Changing a minibinder against a PLD phosphodiesterase domain

A tryptophan offers its broad indole ring at one end of a mostly helical site on the target, a PLD phosphodiesterase domain-containing protein from the FCB group of bacteria. Leucines, an isoleucine and several polar and charged side chains make up much of the rest. All structures and changes in binding described here are computed, not measured.

Target sequence: MKISNASFLGVGIKPVFDGEYYPTIIQLIRSADHQCYCSIFIIDHNLKNDADLLVDQILIELANAKWRGVDVKLLIGGSRDNAQIRKTAILAAERAKKLALDYRLASASKNNSNHSKLVIVDNYVLTGSHNWSRGMFGEETQDSVLLENGALAVALTQYFTENWNKSEQHEYDVSL

Starting binder sequence: MKEYEKNMLEGYKNYLKYMFRELKKKKGDKLTEEDVEEFLKEFLKDSNFEKNPVFVRELRKAVEKWYKE

The 69-residue binder lays its first helix across the site, from the target's Leu54 to its Trp67, while a binder loop reaches the target's Leu47 and Leu53. Each mutant is made from, and compared with, the working design, meaning the best so far.

1. The E10Y+Y12F mutant is predicted to be a far worse binder than the starting design. Binder Glu10 forms a salt bridge with target Arg30, and binder Tyr12 hydrogen-bonds to target Asp56. The changes remove the charge and hydroxyl responsible, and the mutant cannot be placed reliably. Either change could be at fault.

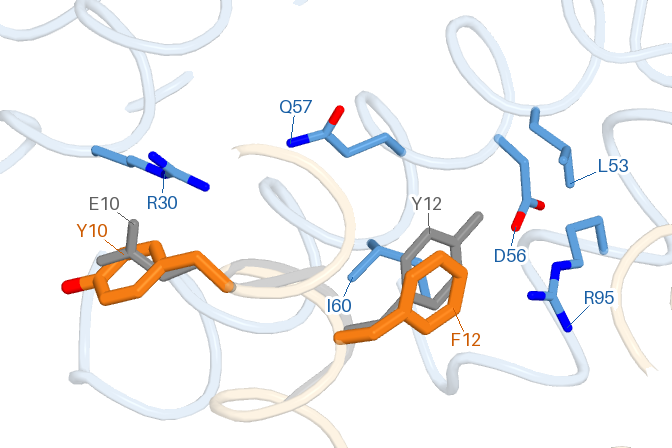
E10Y+Y12F overlaid on the earlier pose near target Arg30 and Asp56, with old side chains gray, new ones orange and target residues blue. In every panel, a dashed line is a polar contact in that particular model; some don't hold up in repeat predictions, and the text doesn't count them.

2. N7D+N14R is predicted to leave a much poorer binder. Binder Asn7 hydrogen-bonds to target Arg30 and Gln57, while binder Asn14 only grazes target Asn64. Aspartate might seem a natural partner for Arg30, but no dependable pose emerges, and the two changes cannot be judged separately.

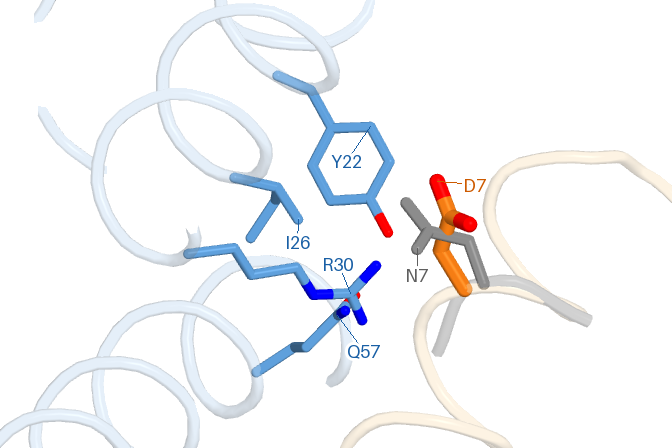
N7D overlaid on the earlier pose, with target Tyr22, Arg30 and Gln57.

3. Given N14D, the mutant is expected to fall far short of the working design. This swap of amide for carboxylate on the binder's first helix is enough to make the pose uncertain. Asn14's faint contact with target Asn64 does not explain so large an effect.

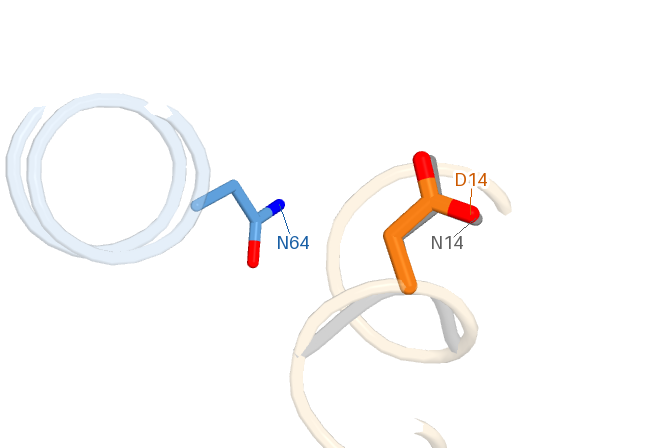
N14D overlaid on the earlier pose beside target Asn64.

4. The E10W+Y12N mutant binds far worse in the model. Tryptophan cannot form a salt bridge with target Arg30, and asparagine lacks the ring that binder Tyr12 rests against target Gln57 and Ile60. Both losses may matter, but the pose is too uncertain to tell.

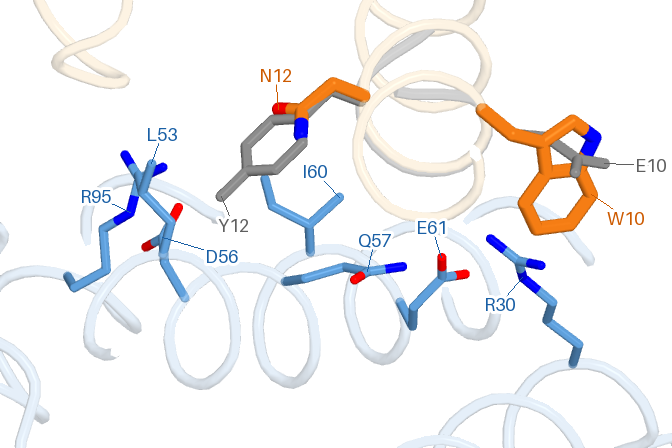
E10W+Y12N overlaid on the earlier pose, with target Arg30, Asp56 and Ile60.

5. The computed call for M8I+K24R is a gain in binding. Binder Ile8 nestles against target Leu53, Leu54 and Gln57 as methionine did, although binder Tyr4 leaves Leu54. Position 24, further along the helix, has no lasting target contact before or after. The less flexible isoleucine may suit this greasy patch, but neither change is tested alone. Both enter the working design.

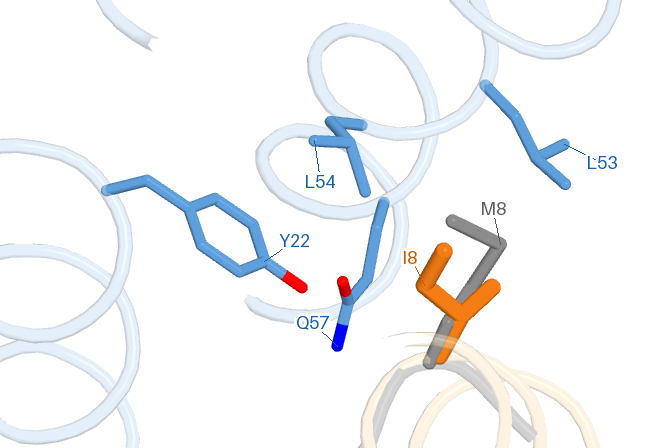
M8I with target Tyr22, Leu53, Leu54 and Gln57.

6. The predicted effect of Y15W on binding is strongly negative. Like binder Tyr15, the tryptophan lies against target Ile60, Ala63, Trp67 and Leu99 and keeps a backbone hydrogen bond with target Asn64. However, binder Asn7 loses a hydrogen bond to target Tyr22 that the working design has. The larger ring perhaps nudges the whole helix.

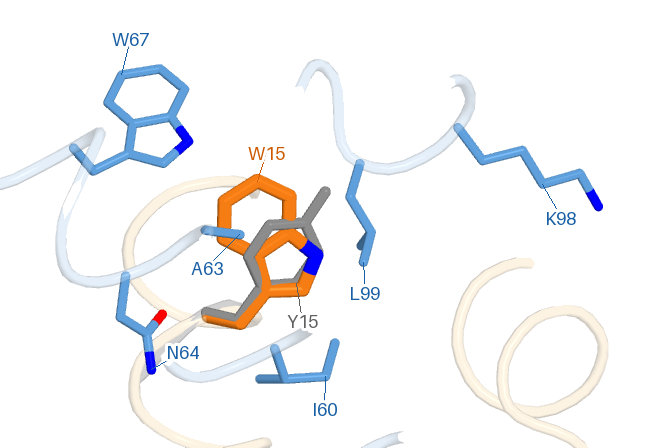
Y15W among target Ile60, Ala63, Trp67 and Leu99.

7. N7I+N48L is modelled as a far worse binder than the working design. Binder Ile7 keeps only backbone hydrogen bonds, losing the side-chain bonds to target Tyr22 and Arg30. In the loop, Leu48 trades a hydrogen bond to target Leu47's backbone for packing against target Leu47, Asp52, Leu53 and Asp56. Binder Asp46 gains a salt bridge to target Arg95, while binder Tyr12 and Phe49 lose some packing. The new contacts apparently do not repay the losses.

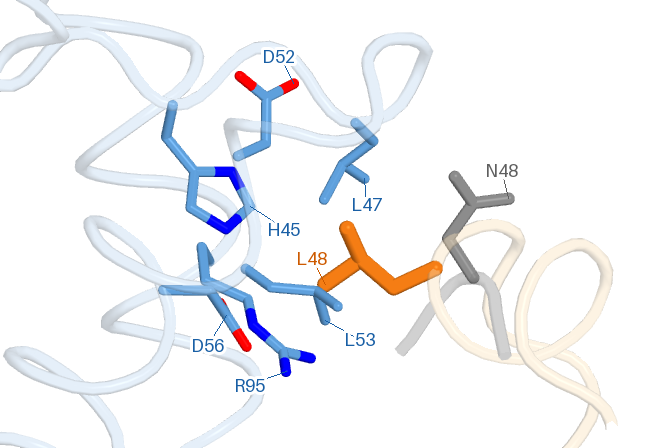
N48L with target Leu47, Asp52, Leu53 and Asp56.

8. Against the working design, Y12I+N14K is predicted to weaken binding greatly. Isoleucine cannot make binder Tyr12's hydrogen bond to target Asp56, and lysine adds a charge near target Asn64. The model finds no trustworthy pose, and both positions have appeared in earlier losses.

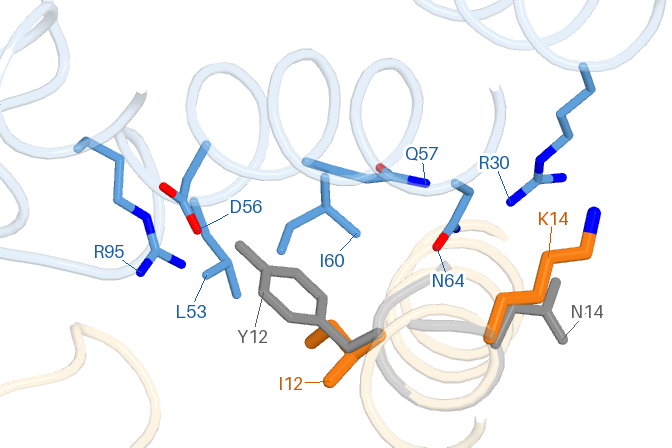
Y12I+N14K overlaid on the earlier pose, with target Asp56, Ile60 and Asn64.

9. With Y12H, binding is expected to fall well below that of the working design. Binder Tyr12 spans target Leu53, Asp56, Gln57 and Ile60 and hydrogen-bonds to Asp56. With the smaller histidine the pose becomes unreliable, suggesting that a polar ring needs tyrosine's reach here.

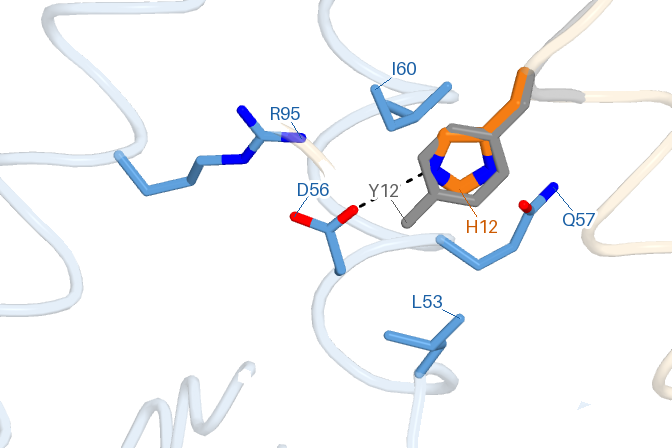
Y12H with target Leu53, Asp56, Gln57 and Ile60.

10. The I8L+F49E mutant is computed to bind much less well. Binder Leu8 touches the same residues as isoleucine, and loop residue Glu49 still meets target Leu53, but binder Asn7 loses its bond to target Tyr22. A carboxylate beside a leucine is a plausible cost, though the altered shape at position 8 may also count.

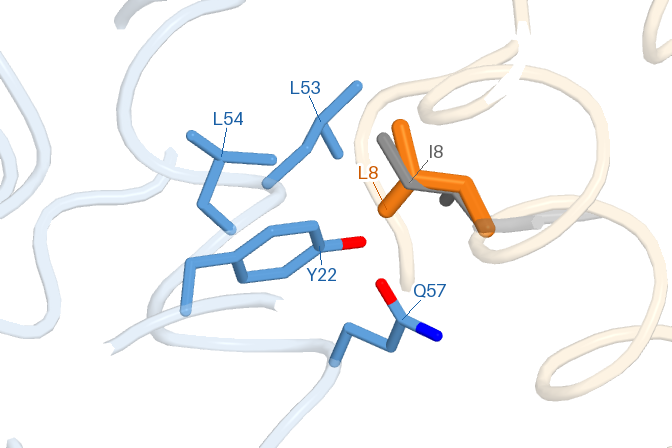
I8L with target Tyr22, Leu53, Leu54 and Gln57.

11. The predicted call for E22Q is a large loss. Binder Glu22, well along the first helix, leans against target Trp67, whereas glutamine holds no lasting contact. The two are nearly the same size, so the charge may help to position this side chain.

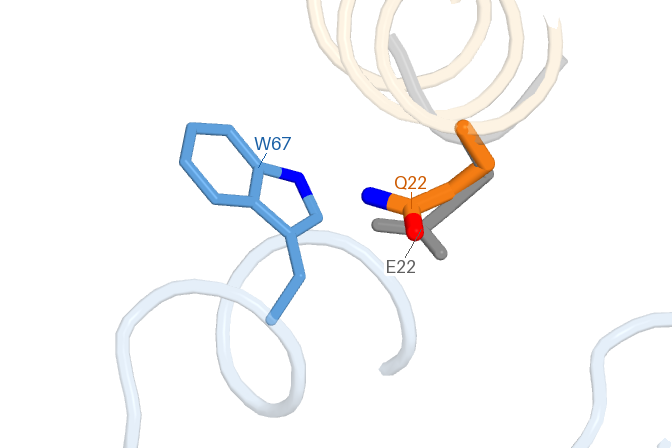
E22Q beside target Trp67.

12. The modelled effect of N48G on binding is sharply negative. Binder Asn48 hydrogen-bonds to the backbone of target Leu47, and with glycine there is no convincing pose. Removing the side chain may both release that link and loosen the loop.

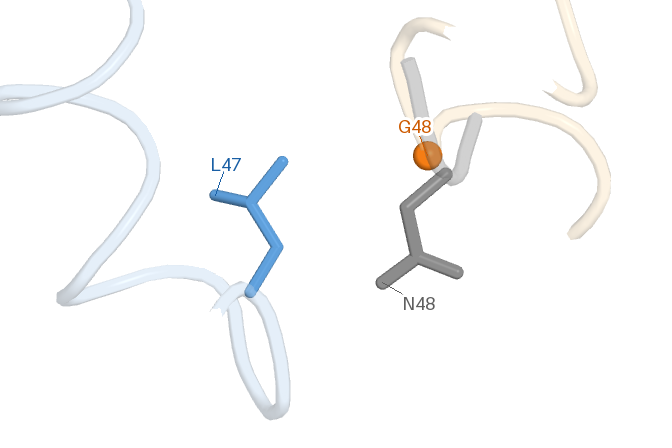
N48G overlaid on the earlier pose beside target Leu47.

13. The G11S mutant is predicted to be a better binder than the working design. Binder Gly11 offers only a backbone hydrogen bond with target Asn64. Serine keeps it, hydrogen-bonds to target Arg30, Gln57 and Glu61, and fits against the last two. A small hydroxyl that can both donate and accept seems well suited to this polar cluster, even though binder Glu10 loses its salt bridge to Arg30. Ser11 joins the working design.

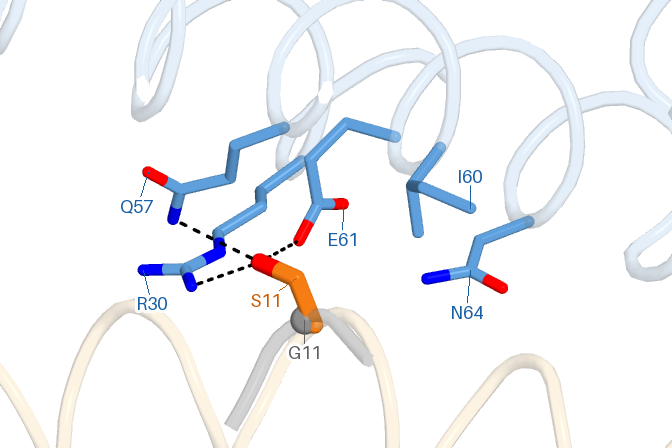
G11S with target Arg30, Gln57, Glu61 and Asn64.

14. Y12H, now alongside Ser11, is predicted to leave a far poorer binder. This time the histidine can be placed, and it keeps the hydrogen bond to target Asp56 and the contact with Ile60, but loses target Gln57. Binder Tyr18 gains contact with target Asn64, and binder Ser47 bonds to target Arg95. The Asp56 bond evidently is not enough without tyrosine's broader packing.

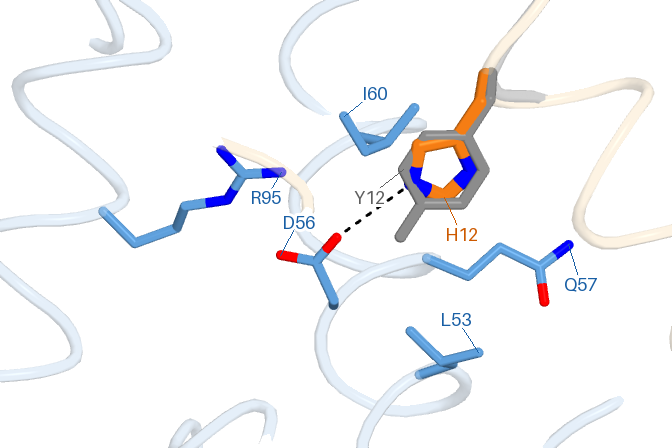
Y12H with target Asp56, Gln57, Ile60 and Arg95.

15. Given M19A+F49L, the mutant is expected to roughly equal the working design in binding. Binder Met19 by now has no stable target contact, nor does alanine, and Leu49 covers target Leu53 as phenylalanine does. Binder Asp46 and Ser47 pick up contacts with target Lys98 and Arg95, respectively. Keeping position 49 hydrophobic may suffice, but neither change is carried forward.

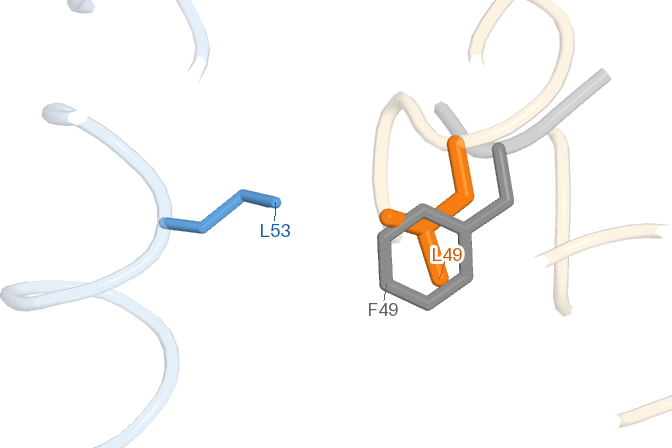
F49L beside target Leu53.

16. The E22Q+N48G mutant binds far worse in the model, and its pose is uncertain. It alters binder Glu22, against target Trp67, and binder Asn48, which now only brushes target Leu47 and Asp50. Each change was costly alone, and Ser11 does not rescue the pair.

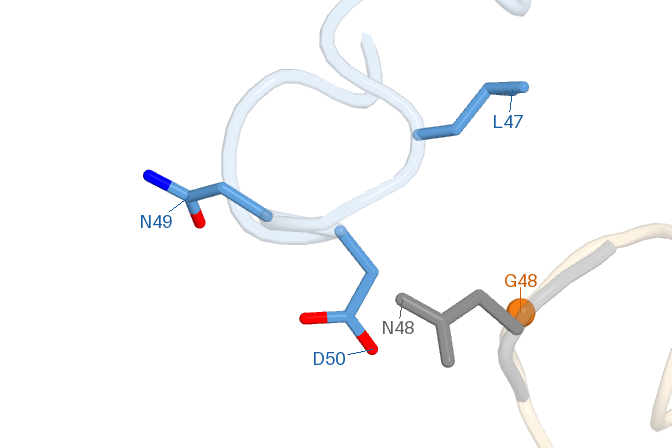
N48G overlaid on the earlier pose, with target Leu47, Asn49 and Asp50.

17. The computed call for Y18S is essentially no change in binding. Serine still touches target Trp67, as binder Tyr18 does, and binder Ser47 gains a hydrogen bond to target Arg95. The ring seems dispensable at this position, though the working design retains it.

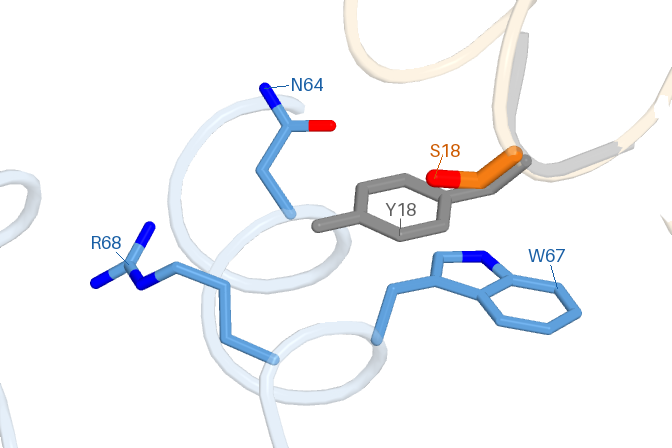
Y18S with target Asn64, Trp67 and Arg68.

18. The predicted effect of I8Q+Y18F on binding is negative. Binder Gln8 hydrogen-bonds to target Leu53's backbone and still meets Gln57, but gives up the packing against Leu53 and Leu54. Binder Phe18 touches target Asn64 as well as Trp67, and binder Met19 returns to Trp67. Since position 18 tolerates serine, the polar residue at 8 is the likelier cause, though it is not isolated.

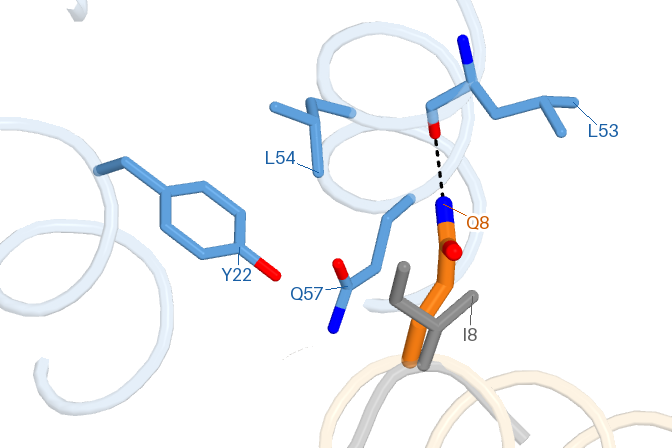
I8Q with target Tyr22, Leu53, Leu54 and Gln57.

The best design overall carries M8I+G11S+K24R. It is predicted to bind far better than the starting design, and its interface is modelled with confidence.

Final binder sequence: MKEYEKNILESYKNYLKYMFRELRKKKGDKLTEEDVEEFLKEFLKDSNFEKNPVFVRELRKAVEKWYKE

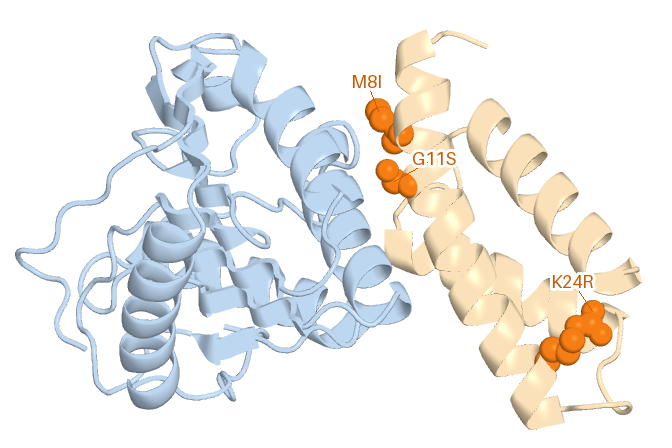
The final complex, with the target pale blue, the binder pale orange and side chains that differ from the start as orange spheres.

The predictions favor a binder whose first helix carries most of the interface. They favor Asn7 bonding to target Tyr22 and Arg30, a hydrophobic residue such as Ile8 against target Leu53 and Leu54, and a small hydroxyl at 11 among target Arg30, Gln57 and Glu61. Tyrosine is preferred at 12, for both the Asp56 bond and its packing, and at 15, between target Ile60, Ala63, Trp67 and Leu99. Glu22 is preferred against Trp67, while positions 18 and 19 appear to accept small side chains. Beyond that helix, the final model has binder Asp46 paired with target Lys98, and the predictions favor keeping Asn48 and a hydrophobic residue at 49 over target Leu53.

The changes to avoid, by these predictions, are histidine at binder position 12, aspartate at 14, tryptophan at 15, glutamine at 22 and glycine at 48. Polar or charged residues at 8 and 49 also look unfavorable, though that evidence comes only from paired changes.